Student: An isoleucine on a strand gives this site a greasy spot amid lysines and arginines. The target is gamma-glutamylcyclotransferase from Epsilonproteobacteria, possibly just one domain of it, and the binder is a nanobody, numbered sequentially along its chain.

Target: MIKNSEFLFVYGTLQRGFNNPFAKFLRKSSIFIGKGYIRGKKYQIKWYPGVKRSLYKKDRVYGEIYKIFNSKALFRVLDRYEEATKYNFKNFEFIRRKSPVIKNGKIYISWVYFYQS

Starting nanobody: EVQLVESGGGLVQAGGSLRLSCAASGFTFSDWSMYWYRQAPGKEREWVAAINPLGNTDYADSVKGRFTISRDNSKNTVYLQMNSLKPEDTAVYYCNVDLIDSSGGRRYYWGQGTQVTVSS

Predicted structure:
């Protein structure tokens, strides 16, 4: 039985234009679906962006949607990347949650790294 | 120079099968996802299938269960096996790769396309 499709939405340094090992790992182990957006506001947090959710229709954060096949293995790698590169302290700055992502009117329920603090 | 060359198109009756090939050169084929697109007359080019370096595949809903994408890294070739063809599958089929160069720049490469015509 085929399990439900899972997706990841990225808006920062994991996108296709970044040449770090984790962006490369994502690209090799997933399939790029296209560009889309979430309802949210993007903030500059030191040297990297963070996104908080927004209820306002005009608040859009554009990024990339990837279909993922082995979410356990992928998130073991990516969660450590987010912790290692974006936390100088163990402050839980980012949390991974599912969110609707819109691409050409179609909704992809995707995992997203949201900024908390 | 990156080159993608499609072959295997032709005229086939509805219900028939065709196998398309795309020979790739000029880049490290095994490191990159490969894509098939198609464009019917008067329509926008649409995605059909994708295969990543690990062998995972994905398909447009209109072709699931009928088309199979595969790759042979020893021959730098990606394939599209098309079964149970319908007149709606009539289009020029294009092979595509989306490369990231060493400086992080994106480059999109397309083949010249191969015509598939499905008659009733």
């Amino acid at each position: 039985m085929i399990k439900n499709s899972e997706f990841l939405f990225v808006y920062g340094t994991l996108q296709r234009g970044f040449n770090n090992p984790f962006a490369k790992f994502l690209r090799k182990s997933s399939i790029f679906i296209g560009k889309g957006y979430i309802r949210g506001k993007k903030y500059q947090i030191k040297w990297y962006p963070g996104v908080k959710r927004s209820l306002y229709k005009k608040d859009r954060v554009y990024g990339e949607i990837y279909k993922i096949f082995n979410s356990k293995a992928l998130f073991r790698v990516l969660d450590r990347y987010e912790e290692a590169t974006k936390y100088n302290f163990k402050n839980f700055e980012f949390i991974r949650r599912k969110s609707p992502v819109i691409k050409n009117g179609k909704i992809y329920i995707s995992w997203v790294y949201f900024y908390q603090s | 120079e990156v080159q993608l060359v499609e072959s295997g198109g032709g005229l086939v009756q509805a219900g028939g099968s065709l196998r398309l090939s795309c020979a790739a050169s000029g880049f490290t084929f095994s490191d990159w996802s490969m894509y098939w697109y198609r464009q019917a007359p008067g329509k926008e080019r649409e995605w059909v299938a994708a295969i990543n370096p690990l062998g995972n595949t994905d398909y447009a809903d209109s072709v699931k269960g009928r088309f199979t994408i595969s790759r042979d890294n020893s021959k730098n070739t990606v394939y599209l096996q098309m079964n149970s063809l319908k007149p709606e599958d009539t289009a020029v089929y294009y092979c595509n790769v989306d490369l990231i160069d060493s400086s992080g720049g994106r480059r999109y490469y397309w083949g010249q396309g191969t015509q598939v015509t499905v008659s009733s």

How do we judge mutations here?

Tutor: Each mutant is compared with the best design so far, which we call the reference. Every structure and outcome we discuss is a computed prediction, not a measurement. That isoleucine is the target's I31, and the site extends to its loop around R16 and the helix bearing R27 and K28.

Student: What does T57→N do in the binder's CDR2?

Tutor: It ranks level with the reference. Threonine only grazes the target's I31 and F69, and asparagine does the same, so exchanging these small polar residues seems to matter little. T57 stays.

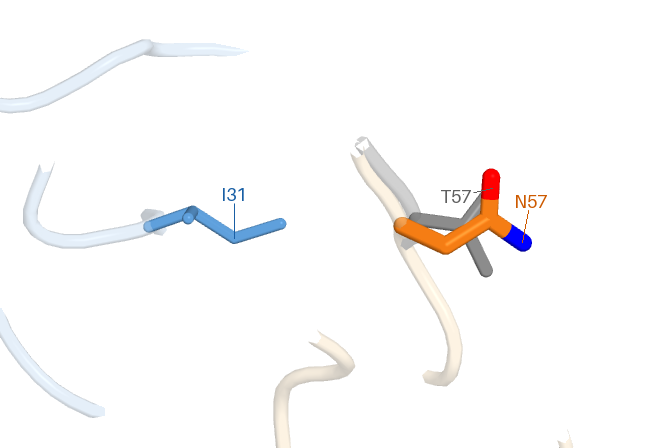
T57→N near the target's I31, with the old side chain gray, the new one orange and target residues blue, as in all the close-ups. Each close-up shows one of several predicted models, with close polar atoms joined by dashes; the discussion ignores those that don't recur across predictions.

Student: And D58→W, next door?

Tutor: The modelled interface deteriorates sharply. The binder's D58 lies against the target's K67 and forms a salt bridge with it, whereas the mutant has no reliable placement. Tryptophan removes the charge and adds much bulk, and either could be responsible.

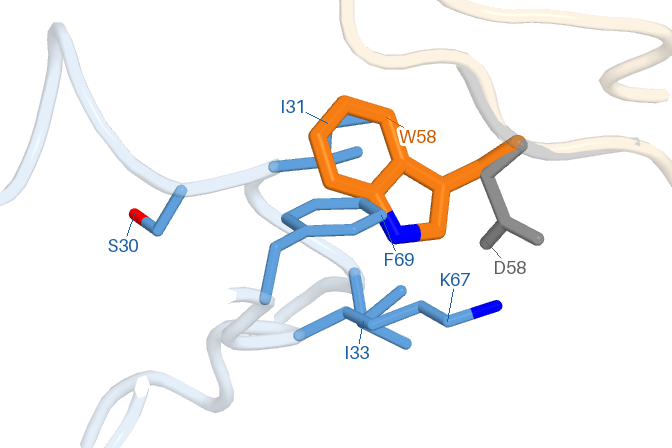
D58→W laid onto the earlier pose, with the target's I31, I33 and K67.

Student: What about N52→F together with N56→T, both in CDR2?

Tutor: That pair is far inferior by the score, and its pose is uncertain. In the reference, N52 hydrogen-bonds to the backbone of the target's S30, and N56 rests on the target's F69. A phenylalanine side chain cannot make that bond, but we cannot divide the blame between the mutations.

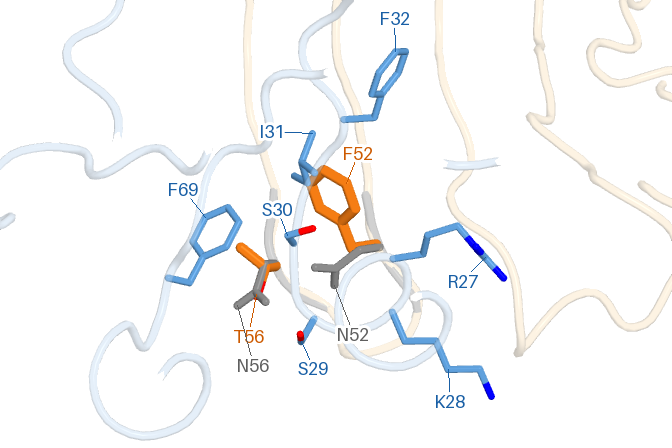
N52→F and N56→T laid onto the earlier pose, with the target's S29, S30, I31 and F69.

Student: Suppose the only mutation is N56→A.

Tutor: It is predicted to weaken binding greatly, and no dependable pose emerges. Alanine may be too short to cover the target's F69 as asparagine does.

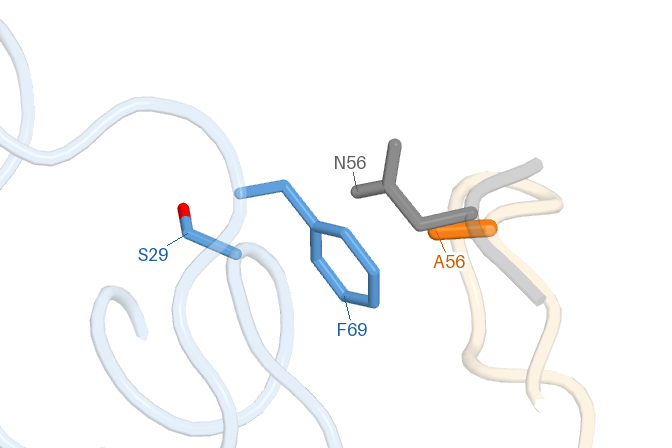
N56→A beside the target's S29 and F69.

Student: Then how does the larger N56→I fare?

Tutor: It also ranks much lower, without a settled pose. A hydrophobic side chain might seem a natural partner for the target's F69, but size and greasiness are evidently not enough. The flat, polar amide of asparagine may fit where a branched chain does not.

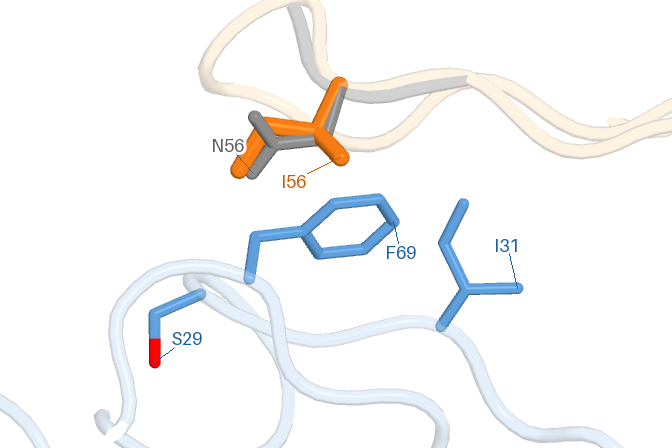
N56→I laid onto the earlier pose, with the target's S29, I31 and F69.

Student: What happens with Y35→F in CDR1?

Tutor: The score is essentially unchanged. Tyrosine brushes the target's R16 and F32, while phenylalanine brushes I31 and F32. The hydroxyl appears to contribute little in this pose, and the reference keeps Y35.

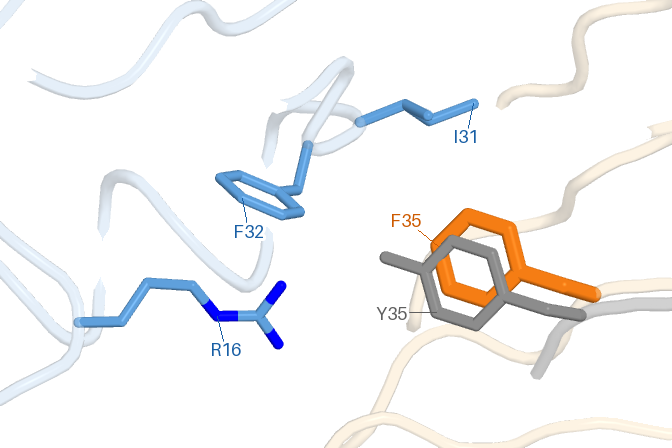
Y35→F among the target's R16, I31 and F32.

Student: Back in CDR2, what about N52→T?

Tutor: The modelled interface deteriorates badly, and the binder's position becomes doubtful. Threonine can form hydrogen bonds, but it is shorter and branches near the main chain, so it may not reach the backbone of the target's S30 as asparagine does.

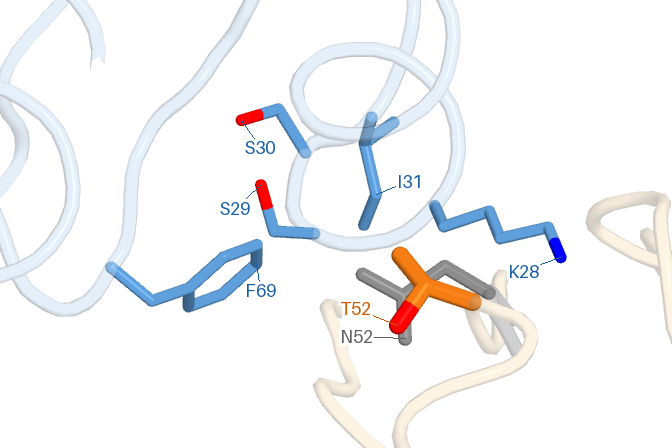
N52→T near the target's S29, S30 and I31.

Student: What does D98→W do in CDR3?

Tutor: It ranks lower. The binder's D98 engages the target's R16 through packing, a salt bridge and a backbone hydrogen bond. Tryptophan can stack on arginine in principle, but no convincing pose appears here, which suggests that the negative charge is the better partner.

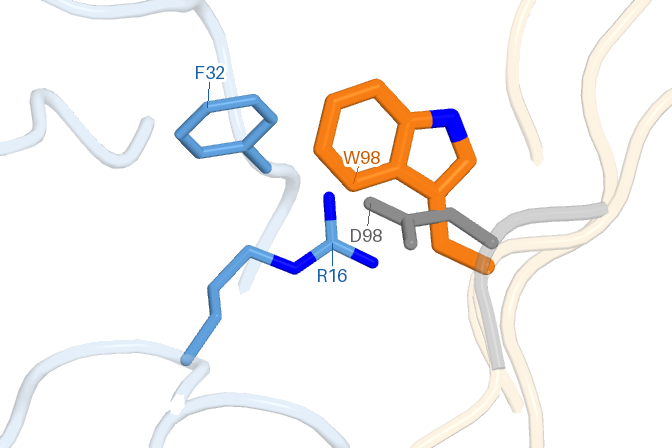
D98→W beside the target's R16 and F32.

Student: And D58→Y?

Tutor: This mutant is markedly inferior by the score and cannot be placed with confidence. Like tryptophan, tyrosine gives up the salt bridge to the target's K67 and introduces a large ring, so charge and size remain entangled.

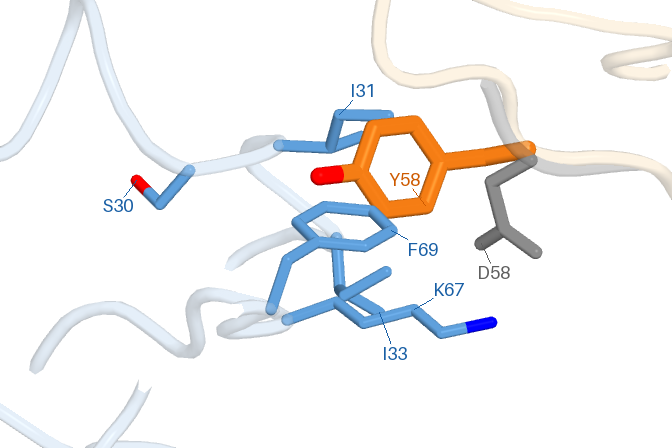
D58→Y laid onto the earlier pose, with the target's I31, I33 and K67.

Student: How about S33→E in CDR1?

Tutor: Binding is predicted to weaken substantially, with no trustworthy pose. The binder's serine makes only glancing contact with the target's R27 and S30. An acid looks attractive near arginine, but there may be too little room for glutamate, or too little water around its charge.

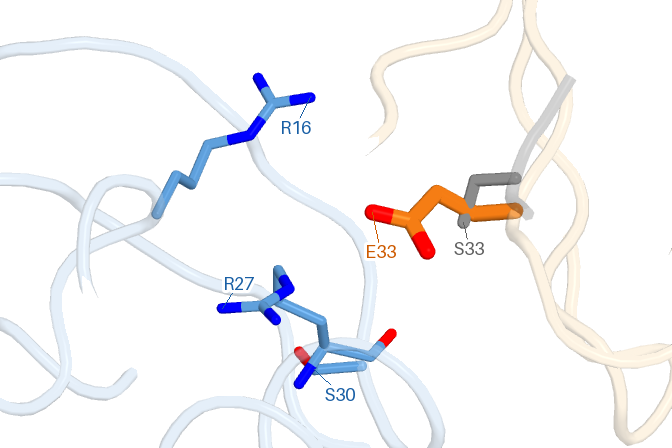
S33→E near the target's R16, R27 and S30.

Student: What if S33→N is combined with A50→D in CDR2?

Tutor: The combination ranks far lower, and its placement is unresolved. The binder's A50 sits against the target's I31, where a charged aspartate would be a poor chemical match. Asparagine also enlarges position 33, so either mutation could be at fault.

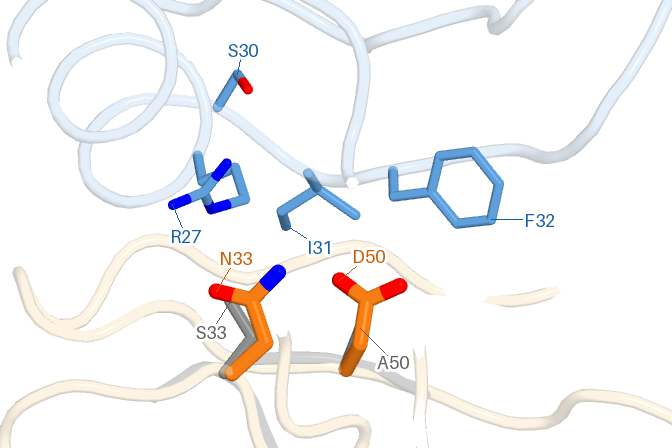
S33→N and A50→D laid onto the earlier pose, with the target's R27, S30, I31 and F32.

Student: And A50→L alone?

Tutor: The modelled interface deteriorates severely, again leaving no firm pose. Leucine is chemically suited to the target's I31, so the likely trouble is size. Alanine may already fill the available space.

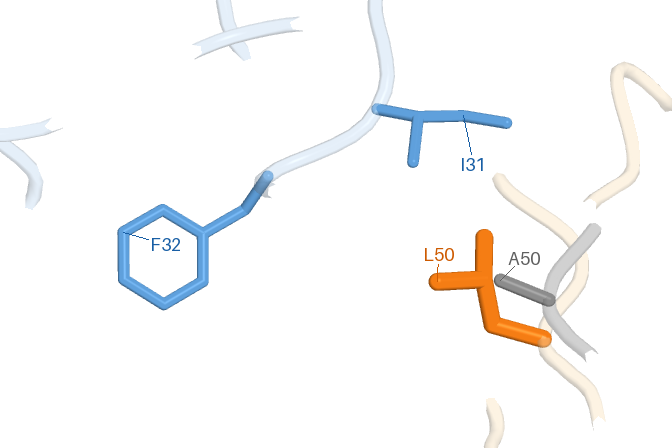
A50→L beside the target's I31 and F32.

Student: What comes of Y35→L?

Tutor: It ranks about the same as the reference. The light touches on the target's R16 and F32 disappear, and leucine makes no consistent contact. This pose seems not to depend on the ring, and Y35 is left in place.

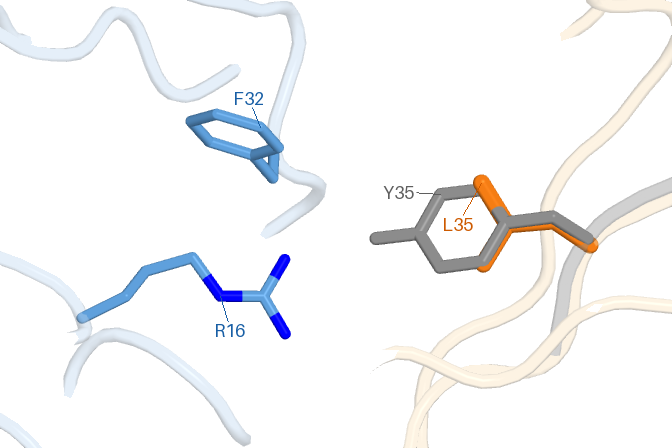
Y35→L near the target's R16 and F32.

Student: What about D58→A in CDR2 along with R106→W in CDR3?

Tutor: This mutant is superior by the score and becomes the reference. The binder's R106 lies against the target's R16, with its positive charge close to both R16 and K35. Tryptophan removes that likely repulsion, lies on the target's G17 and R27, and hydrogen-bonds to the backbone of F18. Meanwhile, A58 exchanges the salt bridge with the target's K67 for packing on I31.

Other contacts shift too. The binder's Y35 gains a hydrogen bond to the backbone of the target's F32. In the binder's framework, W47 meets the target's I33, and D61 forms a salt bridge with the target's K106. The binder's D31 loses its packing and salt bridge with K28, and its I100 leaves R16.

Neither mutation is tested alone, so they share the credit. Still, the K67 salt bridge is dispensable in this combination, which hints that bulk is part of the problem with aromatics at 58.

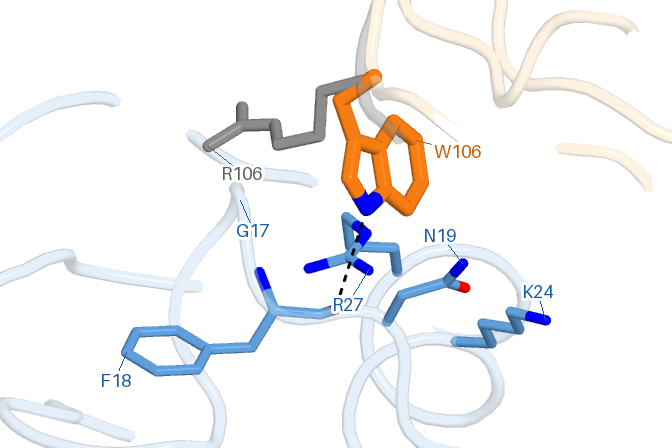
R106→W with the old binder laid onto the new pose, beside the target's G17, F18, N19 and R27.

Student: On that reference, what does N56→E do?

Tutor: It is predicted to weaken binding considerably. Asparagine still rests on the target's F69, but the glutamate mutant has no well-defined pose. A longer, charged side chain may sit poorly beside that ring, even on such a basic target.

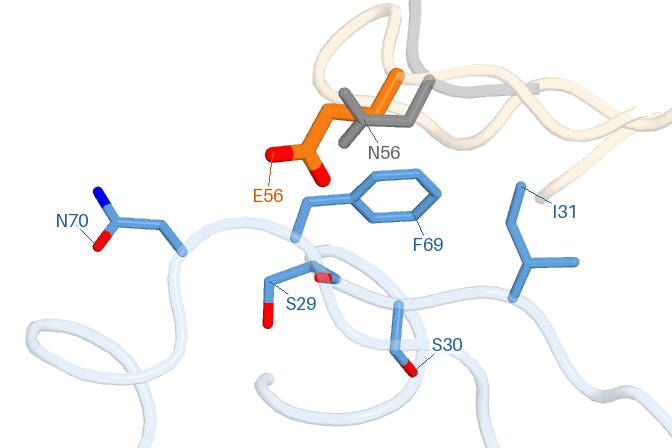
N56→E near the target's S29, F69 and N70.

Student: And N52→Y?

Tutor: It ranks far below the reference, with its pose in doubt. The binder's N52 now lies against the target's I31, and a tyrosine ring probably crowds that spot. Since the small threonine also fares poorly, asparagine's particular shape and polarity seem to matter.

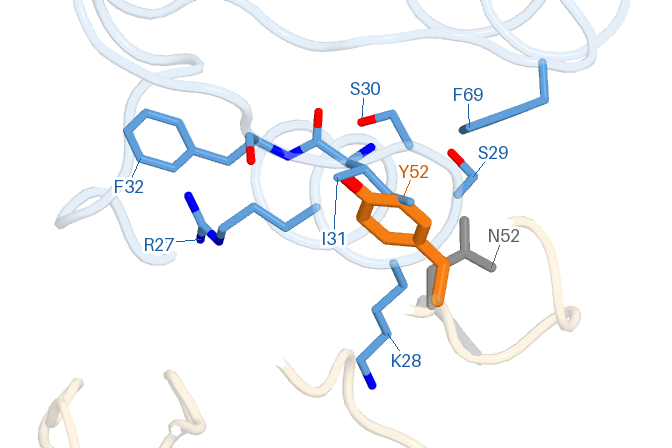
N52→Y laid onto the earlier pose, with the target's S29, S30, I31 and F69.

Student: What is the result of W32→E in CDR1?

Tutor: The modelled interface improves, and the mutation is carried forward. Tryptophan leans on the target's K28, whereas glutamate has no lasting contact with the target, so the contacts do not explain the gain. A general attraction to this positively charged surface is one possibility.

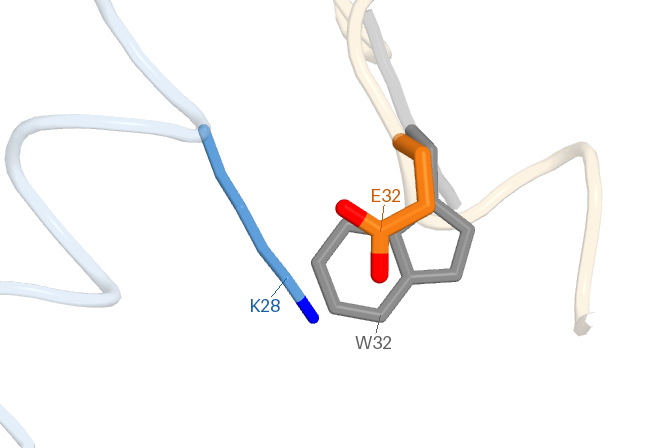
W32→E near the target's K28.

Student: How does T57→K compare?

Tutor: It ranks higher and joins the reference. Threonine skims the target's I31, K67 and F69, and lysine skims just I31 and F69. No new interaction accounts for the result. It does caution against assuming that every added positive charge is harmful here.

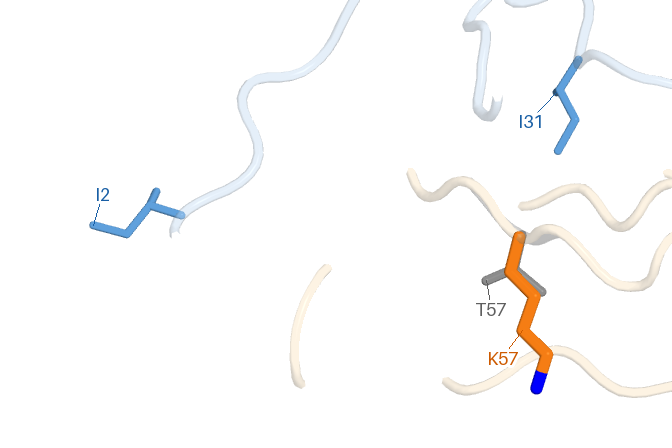
T57→K near the target's I2 and I31.

Student: With E32 and K57 in place, what does N56→E do?

Tutor: It is inferior by the score, though less drastically than before. This time glutamate holds a pose and lies on the target's F69, as asparagine does, so the contacts leave the deficit unexplained. The changed background may soften the penalty, but N56 stays.

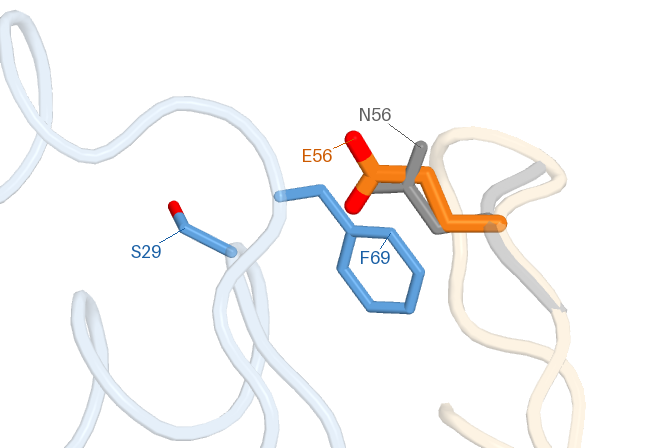
N56→E beside the target's S29 and F69.

Student: Which design comes out best overall?

Tutor: The one carrying W32→E, T57→K, D58→A and R106→W. It ranks far higher than the starting nanobody, although confidence in its predicted interface is only moderate.

Final nanobody: EVQLVESGGGLVQAGGSLRLSCAASGFTFSDESMYWYRQAPGKEREWVAAINPLGNKAYADSVKGRFTISRDNSKNTVYLQMNSLKPEDTAVYYCNVDLIDSSGGWRYYWGQGTQVTVSS

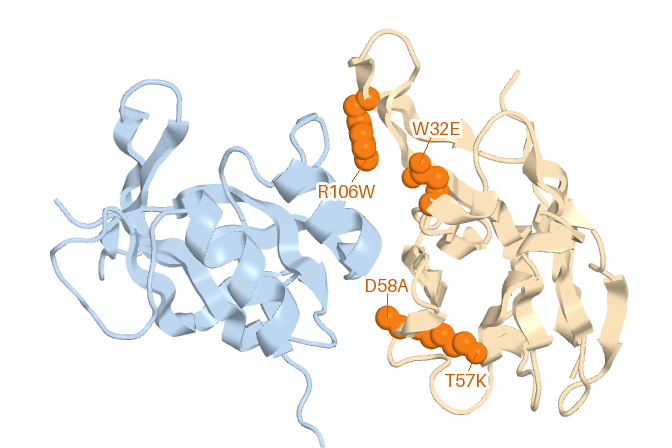
The whole final complex, with the target pale blue, the binder pale orange and side chains that differ from the start as orange spheres.

Student: So what does this target want from a binder?

Tutor: The predictions favor compact side chains around the target's I31: alanine at binder positions 50 and 58, and asparagine at 52, which also hydrogen-bonds to the backbone of S30. Beside them, N56 covers the target's F69 and outranks every replacement tried. The small S33 hydrogen-bonds to the backbone of the target's R27.

At the target's R16, they favor the acidic D98 for a salt bridge. Tryptophan at binder position 106, supported only in combination with A58, spreads over the target's R16, G17 and R27.

The binder's Y35, W47, P53, L54, D61 and I100 complete the interface by meeting the target's F32, I33, K28, S29, K106 and N19, respectively. Of those, only position 35 is varied, and only before it gains its hydrogen bond. At the margins, E32 and K57 are favored for reasons the contacts do not reveal.

The predictions argue against bulky side chains at 50, 52 and 58, against shortening N52, and against trading D98 for tryptophan. They also discourage adding acids just because the target is basic: glutamate ranks higher at 32, where it has no steady contact, but lower at 33 and 56, where it presumably has to fit against the target.